# A minibinder for a Campylobacter metal-transporting ATPase

A phenylalanine sits beside an isoleucine in a loop of the target, the cadmium, zinc and cobalt-transporting ATPase of Campylobacter. Polar and charged residues surround this greasy pair, and an 86-residue minibinder is modelled against the site. Every structure here, and every gain, loss or tie, is a computed estimate rather than a measurement.

Target sequence, possibly a single domain: MCKKFTLKNLECANCASKMEEQISKINGVQSVSINFITTKMKLNYDENMEDEILNRCQSIISKIEPNTIMEIL

Starting binder: SSEEEESSEEEAEAEEQYEPSARGVARMEESEFKLLVKNREHARENLRGVKRILRWARRKLPGSKEYRRIVKKFRKLIRFLRGYLS

Co-folded model of the target and the binder:
Amino acid sequence: MCKKFTLKNLECANCASKMEEQISKINGVQSVSINFITTKMKLNYDENMEDEILNRCQSIISKIEPNTIMEIL
Amino acid sequence: SSEEEESSEEEAEAEEQYEPSARGVARMEESEFKLLVKNREHARENLRGVKRILRWARRKLPGSKEYRRIVKKFRKLIRFLRGYLS
Repeated sequence: MCKKFTLKNLECANCASKMEEQISKINGVQSVSINFITTKMKLNYDENMEDEILNRCQSIISKIEPNTIMEIL
Repeated sequence: SSEEEESSEEEAEAEEQYEPSARGVARMEESEFKLLVKNREHARENLRGVKRILRWARRKLPGSKEYRRIVKKFRKLIRFLRGYLS
């Protein structure tokens, strides 16, 4: 499964790098790319685990940068 | 030119993202520029994005001290990205 998101209010390049690293380790995530300049996230993942993965992504993002909101494109 | 006003609304939505991005870039240390070059494709995408944000800043913030600070950092970043891609 491939979905694209925007990370609204993303303001920290190092935070984006940390989010990407931590999301890449989620069970069922095949690949992740976060572009700080464009504020876009591309996620390839096992669709059978979609709810778990997307909830974990939101949790990771909020923990690293609380004002950043993950929205589907 | 008599372009339709619908494009103006799309630019406003895109501009919502440009302000946070400009603040983020303005705060970057030069040692962090490497975070924006994972490979040549991403560096090209980032160069295009940085130019779009700078163009926006020139329209919205001309002549301010904040604008000059943003432009200075963006020029350094553009130079870095061009060097990586050359």

Each design is built from, and compared with, the best one so far, called the reference. Target residues are always marked as such, and all others belong to the binder.

## Helix 1 and the target's lysines

Q: Consider Q17N. Does it raise, lower or preserve predicted binding?

A: It roughly preserves it, and the reference stays. Q17, in helix 1, rests against target K8, whereas the shorter asparagine hydrogen-bonds to target T39. One contact seems to compensate for the other.

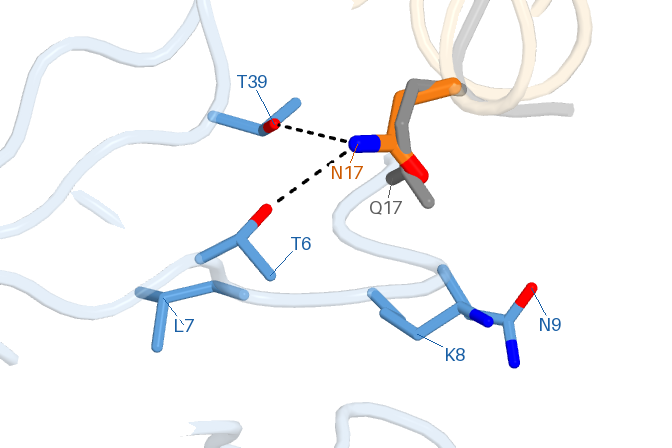
Q17N near target K8, N9 and T39, with the old side chain gray, the new one orange and target residues blue. These views use one predicted model apiece and draw its polar contacts as dashes; some don't hold up in repeat predictions, and the text doesn't count them.

Q: How do Q17E and V25T together affect the computed favourability of binding?

A: It goes down. E17 forms a salt bridge with target K8 and touches target T6. Further along helix 1, threonine only grazes target F36 and I37, as valine does. These contacts do not explain the loss, and neither swap can be blamed alone.

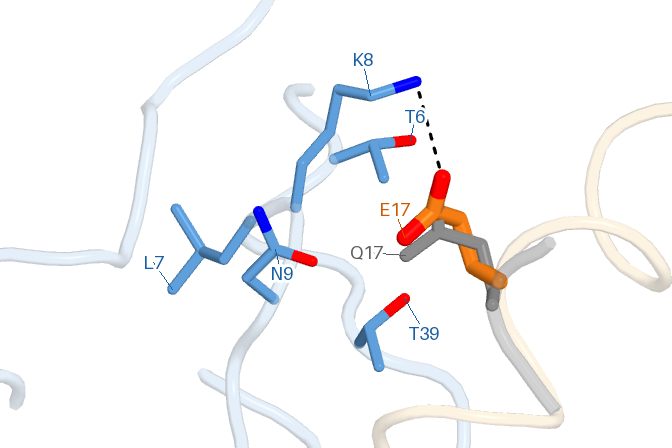
Q17E with target T6, K8 and T39.

Q: Imagine the reference with A14E and A57V. How would its modelled affinity compare?

A: It is higher, and both swaps enter the reference. A14, in helix 1, has no stable target contact, but glutamate reaches target K40 to form a salt bridge. Nearby E16 gains another with target K8. Position 57, in helix 3, makes no steady contact either way. Charge pairing is a plausible cause, though V57 could help within the binder's fold.

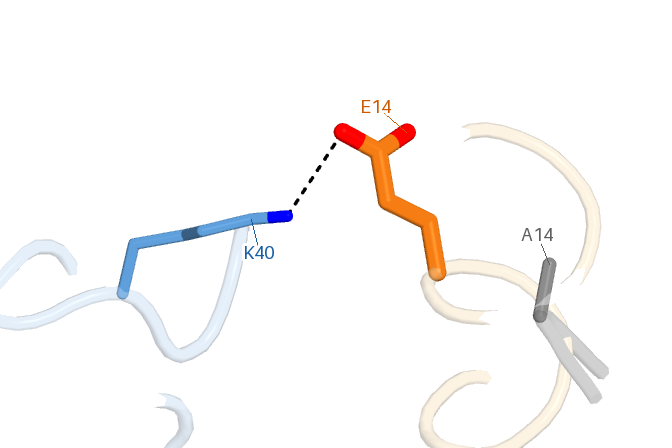
A14E with target K40.

## Around the target's phenylalanine loop

Q: Would G24M count as an affinity-maturing change?

A: No, it sharply erodes predicted affinity. G24, in helix 1, just brushes target E11 and F36. Methionine presses against both and target L10, and the binder shifts. S21 and M28 gain contacts, but Q17 loses its hold on target K8, N9 and T39. The added bulk probably pushes the helix out of place.

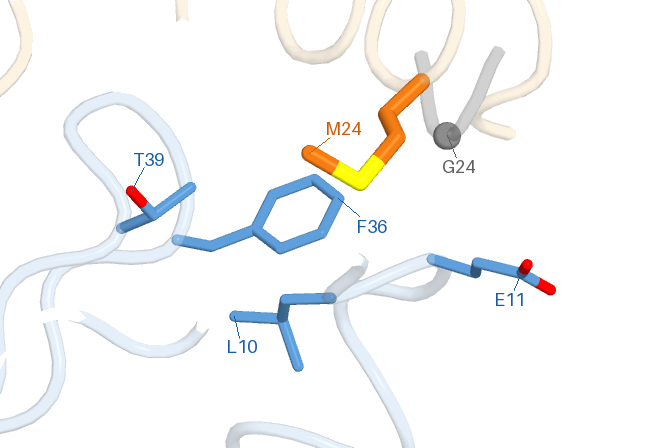
G24M among target L10, E11, F36 and T39.

Q: Does G24E give better predicted affinity than the reference has?

A: No, far poorer, and the complex cannot be modelled with confidence. Glutamate presumably crowds the spot that glycine leaves open, and it may also repel target E11.

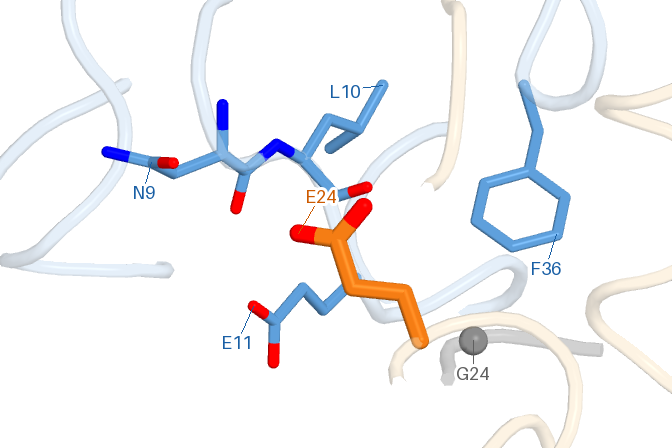
G24E laid onto the earlier design's pose, near target L10, E11 and F36.

Q: Is it true that N46V with R52M leaves binding unaffected?

A: No, predicted binding drops steeply, with no reliable pose. In helix 3, N46 hydrogen-bonds to target N35 and lies against target I37, while R52 only skims target T38. Valine's side chain cannot make that hydrogen bond, a likely cost, but the swaps are not tested separately.

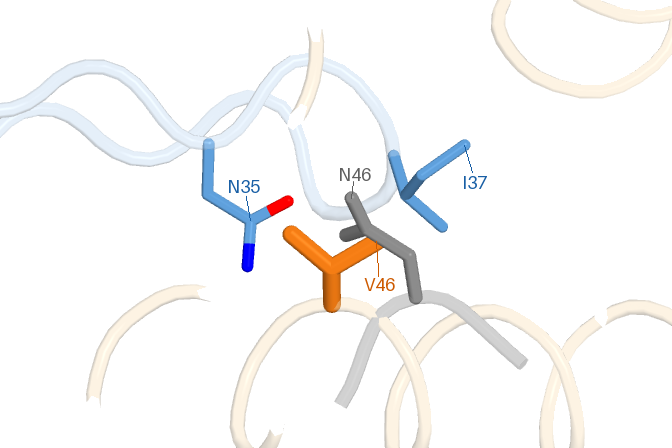
N46V with target N35 and I37.

Q: Consider G24H. Does predicted binding rise, fall or hold?

A: It falls a long way, and the binder's placement is uncertain. A rigid ring replaces glycine beside target E11 and F36. Hydrophobic, acidic and aromatic replacements all fare badly here, which suggests a lack of room.

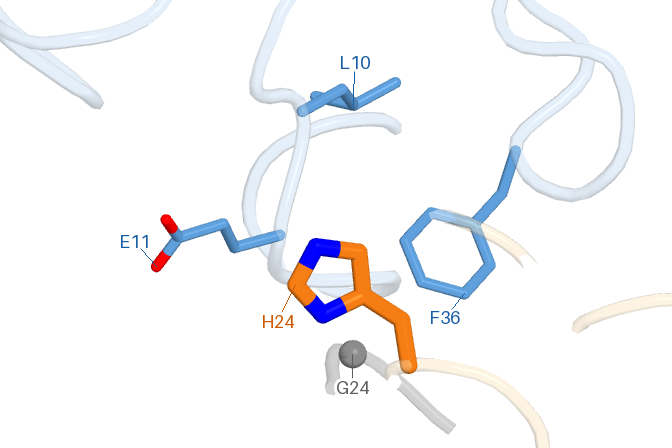
G24H near target L10, E11 and F36.

## Polar contacts of helices 1 and 3

Q: How does the computed favourability of binding respond to E16Q with R23M?

A: It goes far down. In helix 1, E16 pairs with target K8 and R23 with target E11. Neither neutral replacement keeps a steady contact, and the bridge from E14 to target K40 also disappears. Lost charge pairing is a reasonable explanation, though each swap's share is unknown.

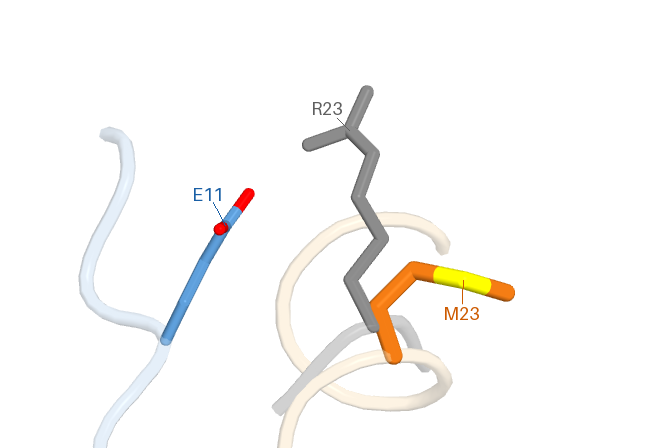
R23M with target E11.

Q: Imagine a binder that differs from the reference only by E45Y. How does its expected affinity compare?

A: It is much lower. E45, in helix 3, accepts a hydrogen bond from target N35. Tyrosine instead lies against target N35 and T38. Although S21 gains a hydrogen bond to the backbone of target I37, the ring seems a poor substitute for the carboxylate.

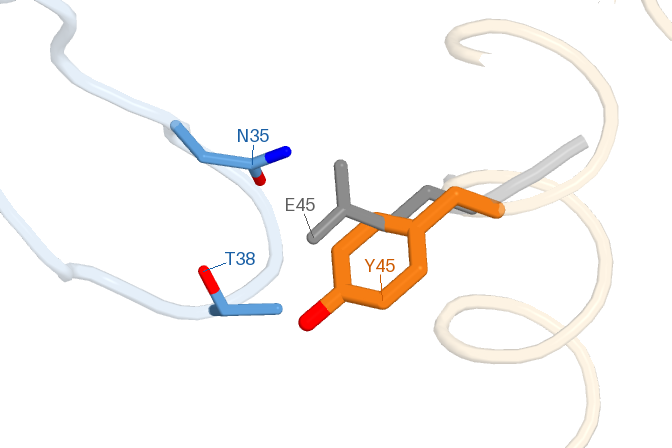
E45Y with target N35 and T38.

## Facing the target's glutamate loop

Q: Would R23L with G24A mature affinity?

A: No, predicted affinity erodes badly. Leucine gives up the salt bridge to target E11, and alanine's methyl meets target F36. I53 gains contact with target I37, but E16 and Q17 leave target K8, and Q17 loses its bond to the backbone of target N9. Even a methyl may be too much at position 24, although the missing arginine could also be responsible.

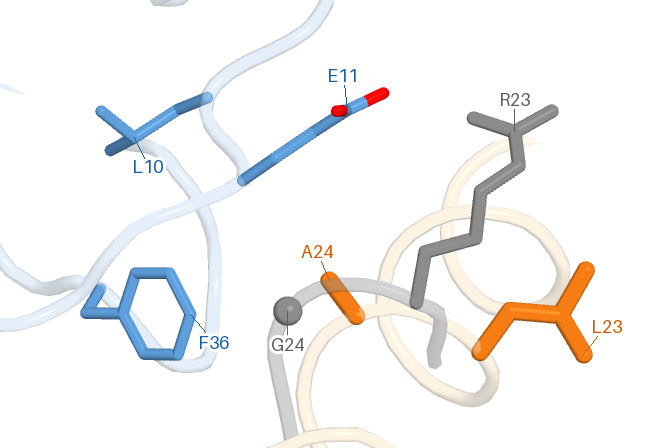
G24A and R23L with target L10, E11 and F36.

Q: Do R27K and M28I improve on the reference's modelled affinity?

A: No, it is far poorer. R27, in helix 1, holds target E11 through both a salt bridge and a hydrogen bond to its backbone. Lysine keeps only the bridge. In the following loop, isoleucine retains methionine's contact with target A13 and adds target F36, while Q17 slips off target T39. Arginine's extra bonding may matter, or the branched isoleucine may fit awkwardly.

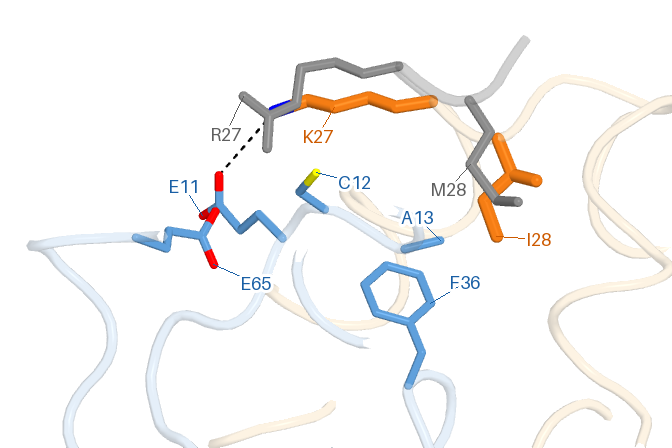
M28I and R27K near target E11, A13 and F36.

Q: Is binding essentially unaffected by P20Y?

A: No, it is predicted to drop sharply. Tyrosine sits against target N9 and E11, as proline does from this spot in helix 1. The bridges from E14 to target K40 and from E16 to target K8 vanish, with nothing gained. The large ring may disturb how the helix lies.

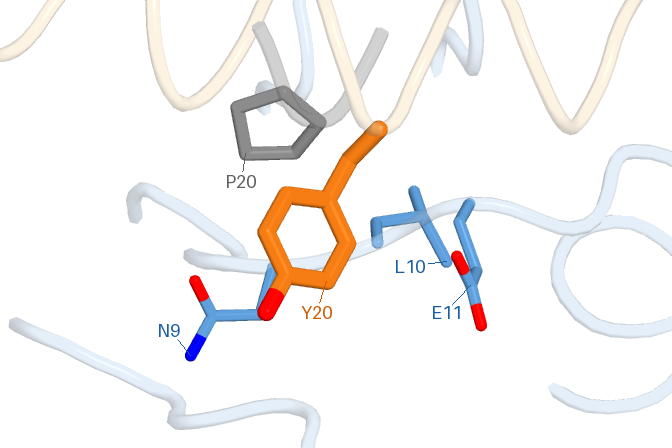
P20Y with target N9, L10 and E11.

## Hydrophobic contacts across the site

Q: Consider E14I with M28F. Do they raise, lower or preserve predicted binding?

A: They lower it greatly, and no trustworthy pose emerges. Isoleucine cannot form E14's salt bridge with target K40, and phenylalanine puts a stiff ring where flexible M28 meets target A13. Either could be at fault.

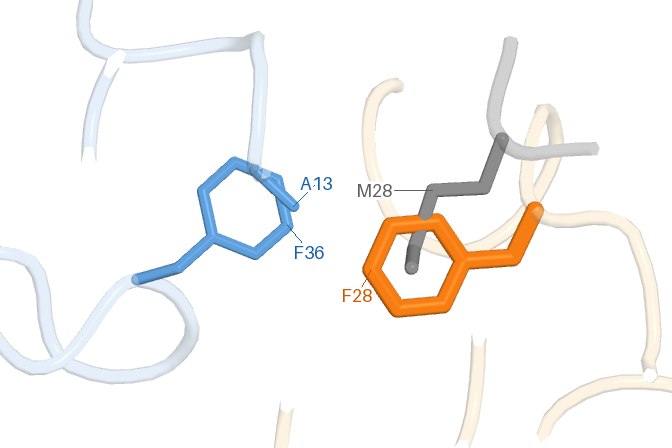
M28F near target A13 and F36.

Q: How is the computed favourability of binding affected by V50S with L61M?

A: It goes down. V50, in helix 3, nestles against target I37, which the small, polar serine hardly reaches. Position 61, in the same helix, has no stable contact before or after. S21 and I53 gain contacts with target I37, while P20 leaves target N9. Poorer hydrophobic cover from position 50 is a plausible cause, but it is not isolated.

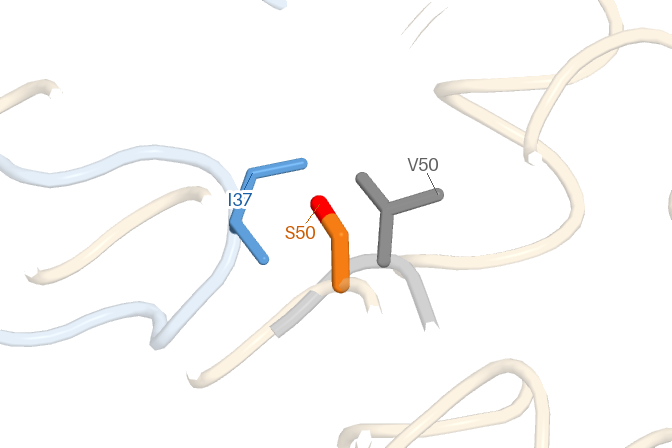
V50S with target I37.

Q: Imagine changing only L35K. How would predicted affinity compare with the reference's?

A: It is far lower. L35, in helix 2, covers target A13 and N14. Lysine trades that packing for a hydrogen bond to target N14. H42 gains contact with target N35, but E45 loses its bond to that residue and R23 its bridge to target E11. This patch appears to prefer a nonpolar partner.

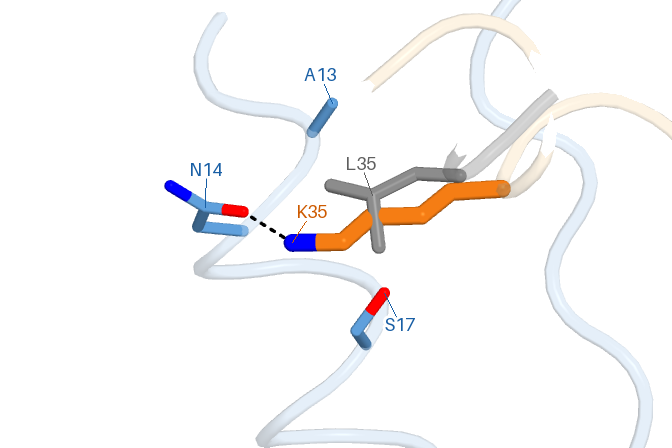
L35K near target A13, N14 and S17.

Q: Would L36D with E45Q be considered affinity-maturing?

A: No, predicted affinity erodes severely, and the pose is unresolved. L36, in helix 2, lies against target F36 and I37, where a charged aspartate would be costly to bury. That seems the likelier problem, since glutamine could in principle still bond to target N35, but neither swap is tested alone.

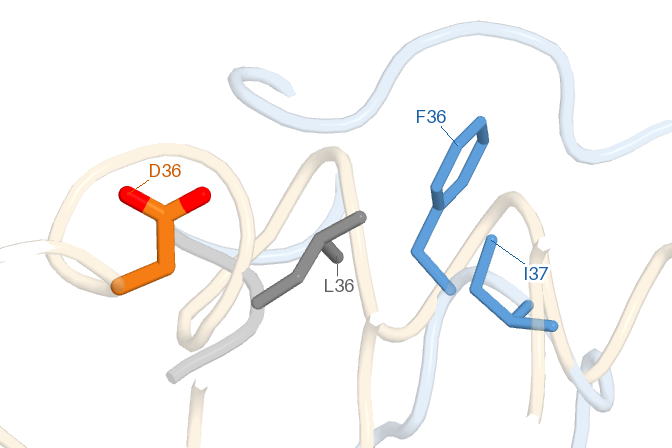
L36D laid onto the earlier design's pose, beside target F36 and I37.

## Helix 1 against the target's loops

Q: Does P20L give better modelled affinity than the reference has?

A: Yes, and it is carried into the reference. Leucine keeps proline's contacts with target N9 and E11. Q17 leaves target K8 and gains a hydrogen bond to the backbone of target L10, while E13 takes over from E16 in pairing with target K8. The bridge from E14 to target K40 is lost.

P20Y loses the same two bridges, so their loss alone cannot explain its result. Both swaps remove proline, too. Leucine's smaller, more flexible side chain may be what lets the helix settle into new contacts.

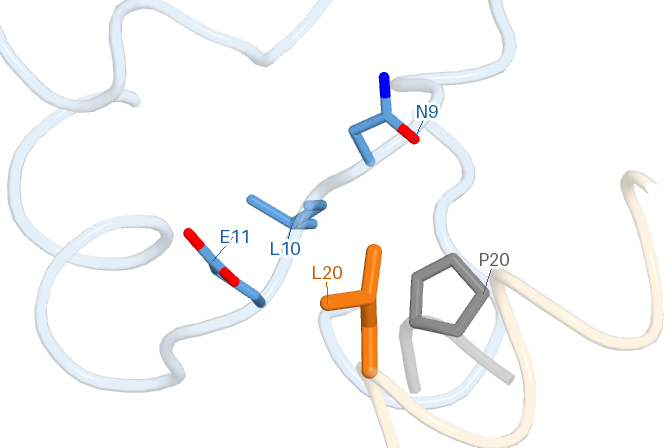
P20L with target N9, L10 and E11.

Q: Is it true that V25A leaves binding unaffected?

A: No, predicted binding drops heavily. Both side chains make only glancing contact with target F36 and I37, and the one loss is between E45 and target T38. The contacts do not explain so large an effect. Valine may support the binder's own packing, which would also fit the poorer design containing V25T.

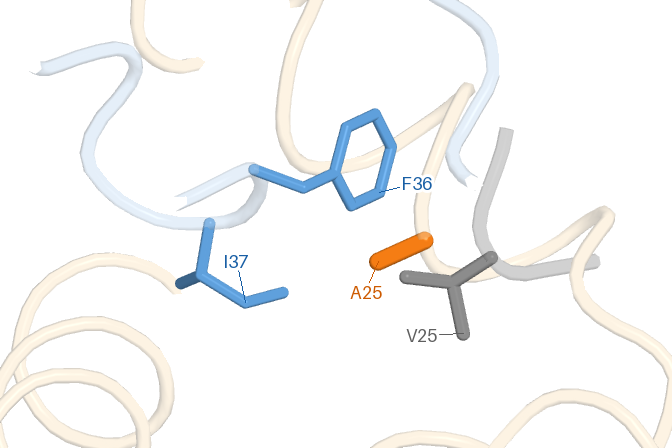
V25A near target F36 and I37.

## What this target wants

The best design carries A14E, P20L and A57V. It is predicted to bind far better than the starting binder, and its interface is modelled with confidence.

Final binder: SSEEEESSEEEAEEEEQYELSARGVARMEESEFKLLVKNREHARENLRGVKRILRWVRRKLPGSKEYRRIVKKFRKLIRFLRGYLS

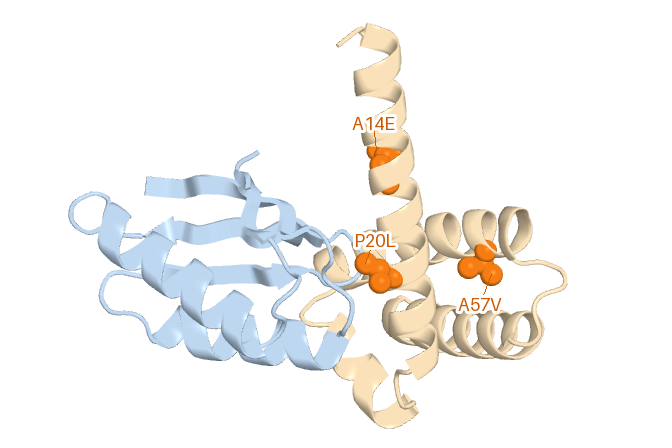
The final complex, with the target pale blue, the binder pale orange and side chains that differ from the start as orange spheres.

The predictions favor aliphatic side chains on the nonpolar patches: L36 and V50 against target I37, and L35 and M28 over target A13. Leucine suits position 20, beside target N9 and E11, and valine is preferred at 25.

Around these, they favor well-placed polar partners. E45 and N46 bond to target N35, Q17 to the backbone of target N9 and L10, and R27 to the backbone of target E11. E13 pairs with target K8 and K38 with target E20, though neither binder position is varied. Individual salt bridges can come and go, so an added one is no guarantee of improvement.

Above all, the predictions favor keeping glycine at 24. They argue against tyrosine at 20 or 45, a charge at 35 and, less certainly, polar replacements at 36 or 50 and the removal of arginine at 23 or 27.